Researcher: The target is a Legionella acyl carrier protein: MMSEQTVCNLEQFCCKFISKELGAKQVDVQQNFDSLGLSSIQALSILSDLESALDISLPETLFWDCTNVRELTLYLSENYEQLEQKMKV

The starting antibody Fv is: VH: QVQLQESGGGLVNLGGSMTLSCVASGFTFKNYQMSWVRQTPEKTLELVAAITMFSLTTYYPDTLKGRVTISRDNAKKTLYLQMSSLNFEDTALYYCARAQLGSGALNYWGQGTTVTVSS VL: DIELTQSPPSLPVSLGDQVSISCRSSQSLQAFMGIDFFHWYLQKPGQSPKLVIYKASDRASGVPDRFSGSGSGTDFTLKISRVAAEDLGLYFCSQARPPVPTFGSGTKLEIK

Here is the predicted structure of the unmutated complex.
Amino acid sequence: MMSEQTVCNLEQFCCKFISKELGAKQVDVQQNFDSLGLSSIQALSILSDLESALDISLPETLFWDCTNVRELTLYLSENYEQLEQKMKV
Amino acid sequence: QVQLQESGGGLVNLGGSMTLSCVASGFTFKNYQMSWVRQTPEKTLELVAAITMFSLTTYYPDTLKGRVTISRDNAKKTLYLQMSSLNFEDTALYYCARAQLGSGALNYWGQGTTVTVSS
Amino acid sequence: DIELTQSPPSLPVSLGDQVSISCRSSQSLQAFMGIDFFHWYLQKPGQSPKLVIYKASDRASGVPDRFSGSGSGTDFTLKISRVAAEDLGLYFCSQARPPVPTFGSGTKLEIK
């Protein structure tokens, strides 16, 4: 079970990948993904980068099934193990 | 085997309140968006409410906002619908439904629980 | 609010007929990744609705290949070749764009 600080760190980690793809725009963790203006290619690129960084497999549909970064973070924390170690290495 | 079981329906007085429940089994409940959909006596289907995996976002039609509340308990694998200020138009068969990942299609529906509003 | 206009409201048929049901959306249902968030349901008498077609053209599990869906954006069609007795019932189109999914008014497929 991840600590609250680890969940917060994972949240910020996800935001970094999204911000990078959007040209360093700040991303509010509660902002609906629909409003971010991500193209299909950008969304797949972010998922691929997260898969590589965390050494996990993610559904292609995750940006639809999770409506914001906070939900994405909770999905990751509930469905994958040892993410804290992978974020730093 | 995916199963959804609604309960809590019945006869209720005009202006009253009630809570419906839906117990889920056979899938990882916490990973799915869930909905309440009702079918009127005229057989029209209407969304009543929807809720995301971790309850961070809820959806309501404008006509129902303020008097319905959807919630979920992922540990108990249970979906809830609270309704207040009931009127005759709320008489319907209320279904619990699970959204398919990636499409939002409601690929599993319960048997429904009937709510009848009387004077 | 996305309105769905479904037609016809009733379809009397003989078994073996080919039929089509149409549904028009007030707004494009094509969204994230080019997917049409548009679906078809069948409700057989005394049963709950069941998914038949999702994402406009993909058949749900266990749905025979005589069912096909077509269309994109705003105009969608469900086609049933060689209608069988188990195909009778009430058909609904639906859209699943956030924030509020909506349904068409229904088409009753019944023996003439």

Where do they meet?

Modeller: On a largely helical surface around Trp64, Asp65, Glu71 and Tyr75. Target residues have no prefix, while H: and L: mark the antibody's heavy and light chains, each numbered sequentially. All structures and outcomes here are computed, and none is measured. Each candidate is compared with the template, the best design so far.

Researcher: In CDR-H2, H:Leu56 rests against Arg70 and Glu71. What does H:L56K do?

Modeller: It is a predicted loss, with no reliable pose. Lysine might pair with Glu71, but it probably pays for putting a positive charge beside Arg70.

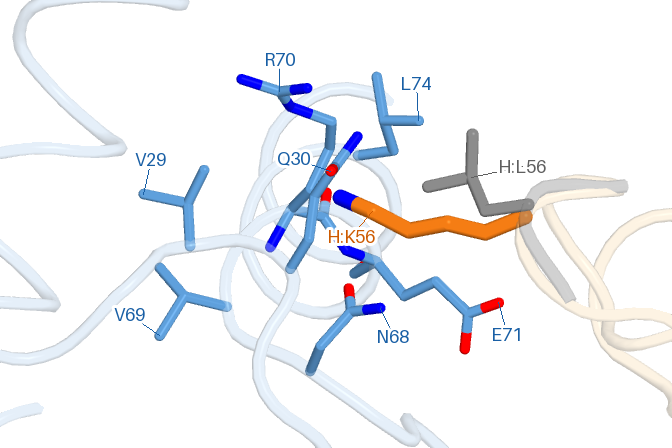
H:L56K on the earlier pose near Arg70 and Glu71, with the old side chain gray, the new one orange and the target blue. Dashes in these pictures mark polar contacts in a single prediction; only those that persist from model to model count as bonds in the text.

Researcher: H:Met53 lies against Cys66. What about H:M53N?

Modeller: It scores below the template, and its placement is uncertain. Short, polar asparagine probably cannot replace methionine's nonpolar contact.

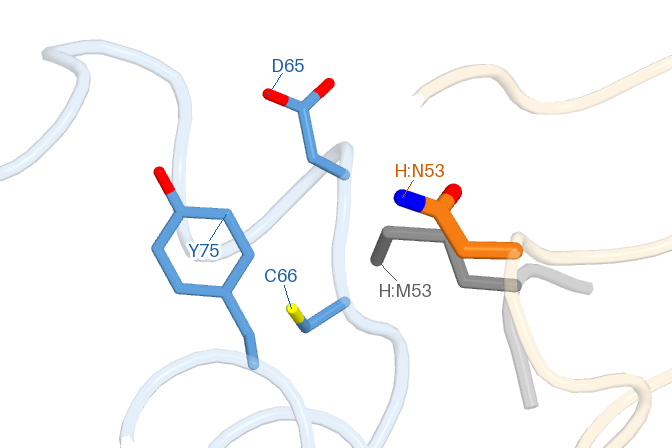
H:M53N with Asp65, Cys66 and Tyr75.

Researcher: H:N31V replaces a CDR-H1 asparagine that hydrogen-bonds to Asn79.

Modeller: That is predicted to bind worse, without a dependable pose. Valine's side chain cannot hydrogen-bond, which may explain it.

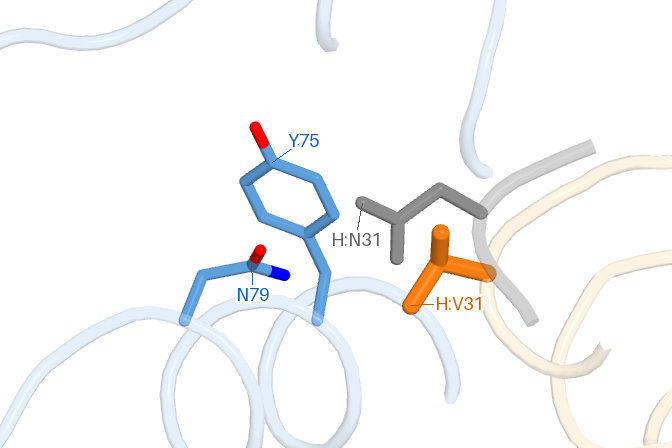
H:N31V with Tyr75 and Asn79.

Researcher: In CDR-H3, H:Leu101 leans on Asp65. How does H:L101P fare?

Modeller: It is a predicted gain and becomes the template. Proline only grazes Thr61 and Asp65, and L:Pro98 loses contact with Trp64, so contacts don't explain it. The ring may steady the loop.

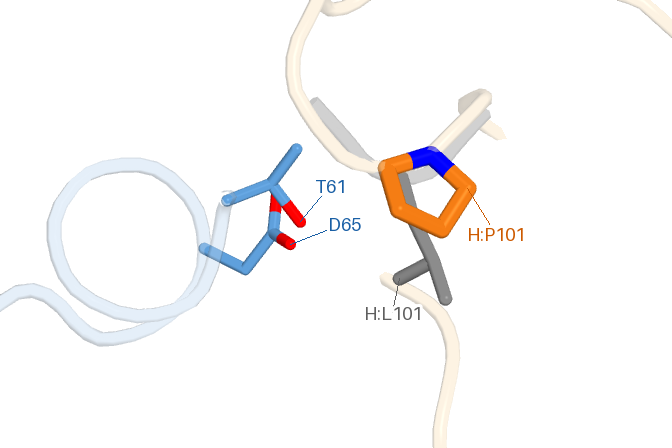
H:L101P with Thr61 and Asp65.

Researcher: Consider H:F54Q+H:G102R. H:Phe54 lies across Glu71, Leu74, Tyr75 and Glu78, with a backbone hydrogen bond to Glu71. The backbone of H:Gly102 bonds to Asp65.

Modeller: The modelled interaction gets much weaker, and no pose is convincing. Losing the aromatic ring or crowding glycine's position could each be responsible.

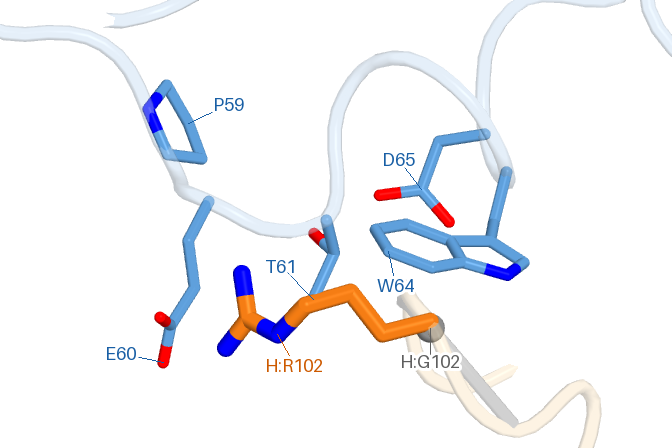
H:G102R on the earlier pose near Thr61, Trp64 and Asp65.

Researcher: And H:T52Y+H:P101K? H:Thr52 touches and hydrogen-bonds to Glu71, while H:Pro101 skims Thr61 and Asp65.

Modeller: It scores far below the template, with no settled placement. Tyrosine may be too large to keep threonine's bond, and lysine may loosen the loop, but their effects cannot be separated.

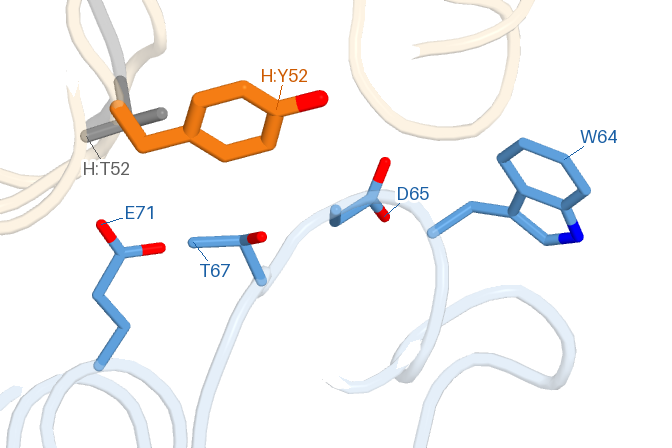
H:T52Y with Asp65, Thr67 and Glu71.

Researcher: H:F54P+H:G102P alters the phenylalanine on the Glu71 helix and the glycine bonded to Asp65.

Modeller: That is a large predicted loss, leaving the pose unresolved. Proline has no backbone NH to donate, so both hydrogen bonds may be at risk, along with the ring's packing.

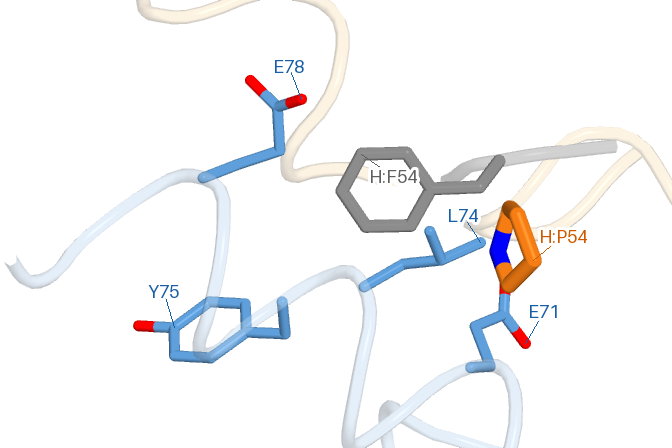
H:F54P on the earlier pose near Glu71, Leu74, Tyr75 and Glu78.

Researcher: What about H:L56R+H:G102Y, at the leucine against Arg70 and Glu71 and that same glycine?

Modeller: It is predicted to bind far worse and has no trustworthy pose. Charge beside Arg70 and bulk beside Asp65 are both plausible causes.

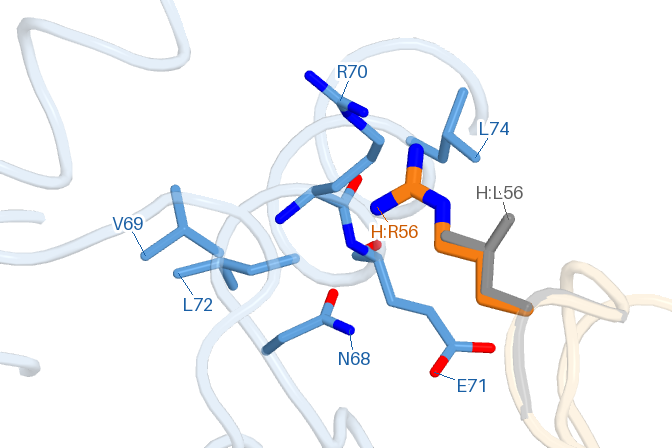
H:L56R on the earlier pose near Arg70, Glu71 and Leu74.

Researcher: In the template's CDR-L1, L:Phe32 just brushes Ser40. What does L:F32W do?

Modeller: The modelled interaction gets stronger, so this change carries forward. Tryptophan hydrogen-bonds to Ser40 and rests against it, Glu60, Thr61 and Trp64, while L:Pro98 regains Trp64. The larger ring and its NH probably reach what phenylalanine cannot in this pose.

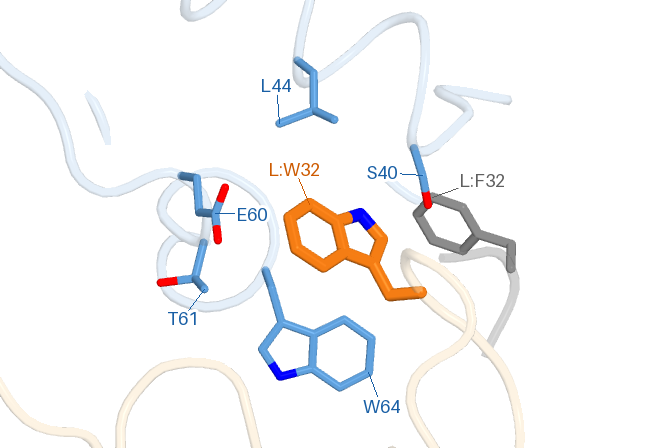
L:F32W near Ser40, Glu60, Thr61 and Trp64, with the old binder overlaid on the new pose.

Researcher: H:T52S+H:L56G trims the threonine bonded to Glu71 and the leucine against Arg70 and Glu71.

Modeller: It scores far below the template, with no credible pose. Serine keeps a hydroxyl whereas glycine gives up all side-chain packing, so glycine is the likelier cause, though neither is isolated.

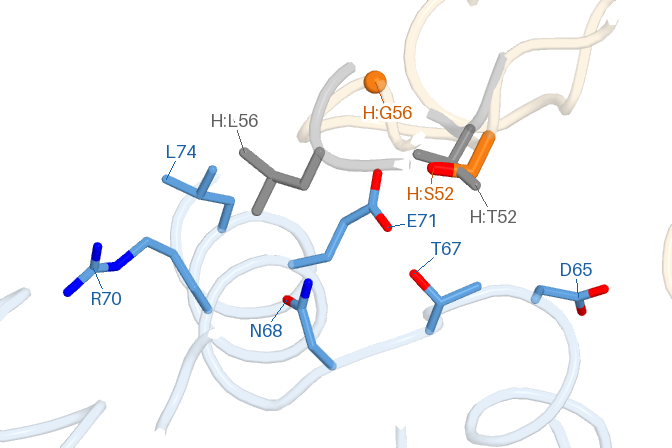
H:T52S+H:L56G on the earlier pose near Arg70, Glu71 and Leu74.

Researcher: What about H:G102P alone, where the backbone bonds to Asp65?

Modeller: By itself it brings a large predicted loss and an uncertain placement. Since arginine and tyrosine here also accompany large losses, the bond may depend on glycine's small size and backbone freedom.

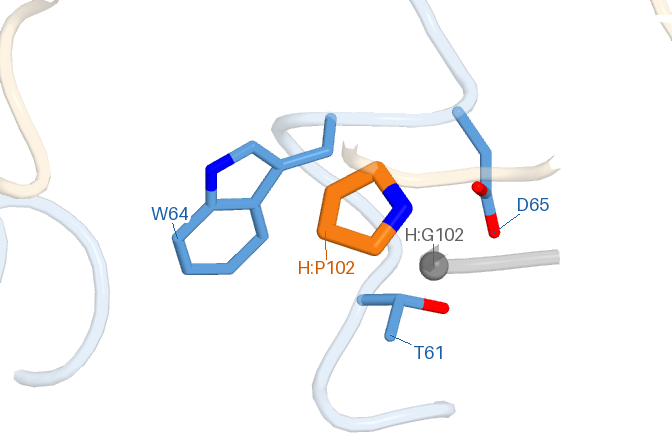
H:G102P with Thr61, Trp64 and Asp65.

Researcher: H:P101F puts an aromatic ring where proline hardly reaches Thr61 and Asp65.

Modeller: It is predicted to bind worse. Yet phenylalanine meets Pro59, Leu62 and Asp65, and L:Trp32 picks up Ala43. Proline's effect on loop shape may matter more than added contact.

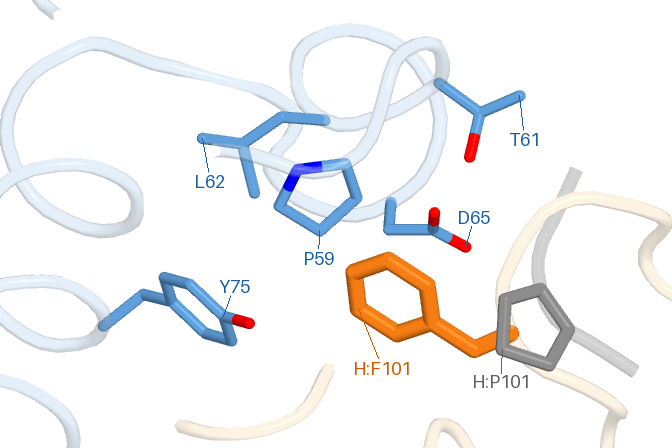
H:P101F with Pro59, Leu62 and Asp65.

Researcher: In L:D36Y+L:V100P, neither original residue, in CDR-L1 or CDR-L3, keeps a steady contact with the target.

Modeller: The pair gives a large predicted gain and becomes the template. Neither new residue makes steady contact either, but the interface shifts. H:Asn31 reaches Tyr75, and L:Trp32 meets Asp34 and bonds to Trp64 through its backbone. H:Phe54 lets go of Glu71, and H:Thr57 loses its hydrogen bond to Thr67. Reshaped loops, or less negative charge near an acidic target, could explain the gain, but neither change can take the credit alone.

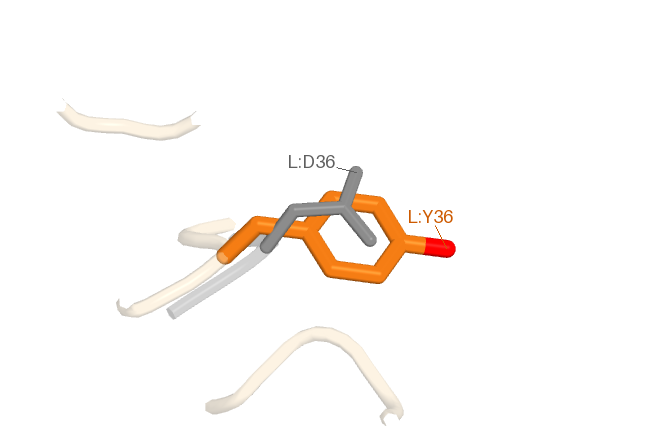
L:D36Y with the old binder overlaid on the new pose and no target residue close enough to draw.

Researcher: How about H:L56V+L:W32F? The leucine now touches Arg70, Glu71 and Leu74, and the tryptophan has those contacts with Asp34 and Trp64.

Modeller: It scores above the template and replaces it. Valine keeps Arg70 and Glu71, and phenylalanine keeps both of tryptophan's contacts, so the larger ring seems dispensable in this pose. H:Phe54 and H:Thr57 recover their lost interactions, while H:Thr52 bonds to Glu71 without packing against it. Compact valine may let CDR-H2 settle closer, though its contribution is not isolated.

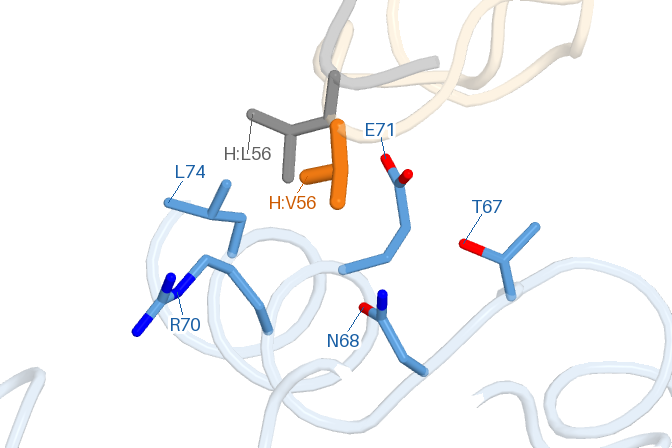
H:L56V with Thr67, Arg70, Glu71 and Leu74.

Researcher: Take H:F54A+L:R97K. H:Phe54 again spans Glu71, Leu74, Tyr75 and Glu78. L:Arg97 forms a salt bridge with Asp34 and a hydrogen bond to Trp64's backbone.

Modeller: The modelled interaction gets weaker, so the template stays. Lysine preserves arginine's contacts. Alanine keeps the backbone bond to Glu71 but packs only against Leu74, and H:Lys30 loses its salt bridge with Glu78. The missing ring is the likelier cause.

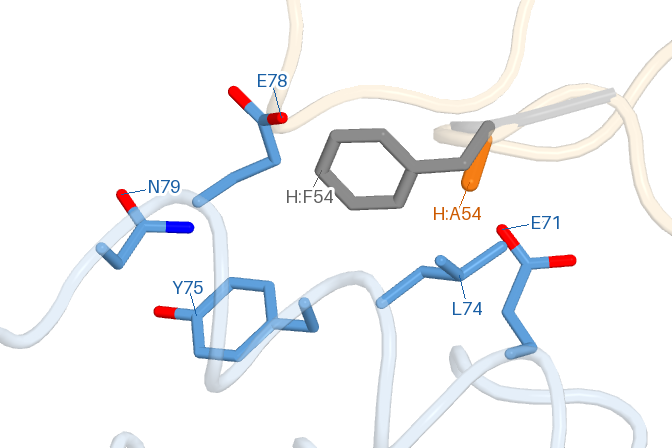
H:F54A with Glu71, Leu74, Tyr75 and Glu78.

Researcher: Which design is best overall?

Modeller: The one carrying H:L56V+H:L101P+L:D36Y+L:V100P, with L:Phe32 restored. It is predicted to bind far better than the start, with a confidently modelled interface: VH: QVQLQESGGGLVNLGGSMTLSCVASGFTFKNYQMSWVRQTPEKTLELVAAITMFSVTTYYPDTLKGRVTISRDNAKKTLYLQMSSLNFEDTALYYCARAQPGSGALNYWGQGTTVTVSS VL: DIELTQSPPSLPVSLGDQVSISCRSSQSLQAFMGIYFFHWYLQKPGQSPKLVIYKASDRASGVPDRFSGSGSGTDFTLKISRVAAEDLGLYFCSQARPPPPTFGSGTKLEIK

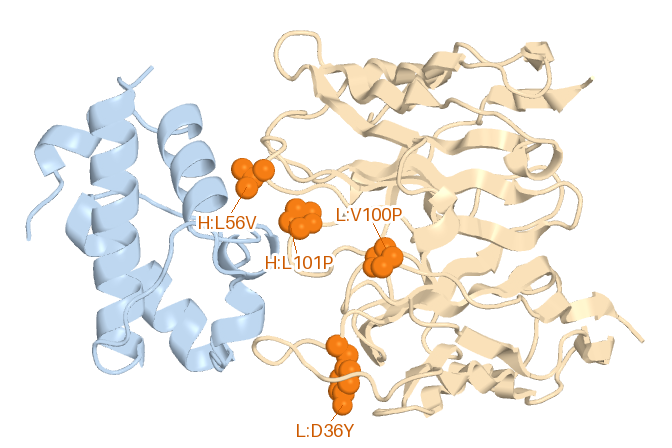
The final complex, with the target pale blue, the binder pale orange and side chains that differ from the start as orange spheres.

Researcher: What does this target want from a binder?

Modeller: Along the Glu71 helix, the predictions favor an aromatic ring at H:54, nonpolar side chains at H:53 and H:56, and hydrogen-bonding partners in H:Thr52 for Glu71 and H:Asn31 for Asn79. At Asp65 they favor H:Gly102, with proline before it.

In the best model, L:Phe32, L:Met33, L:Ile35 and L:Phe37 gather at Trp64, while H:Lys30 and L:Arg97 supply positive charges for Glu78 and Asp34. L:Tyr36 and L:Pro100 are favored together despite lacking steady contact.

The predictions argue against positive charge at H:56, replacing H:Gly102, stripping the ring from H:54, and assuming that more contact makes a better design.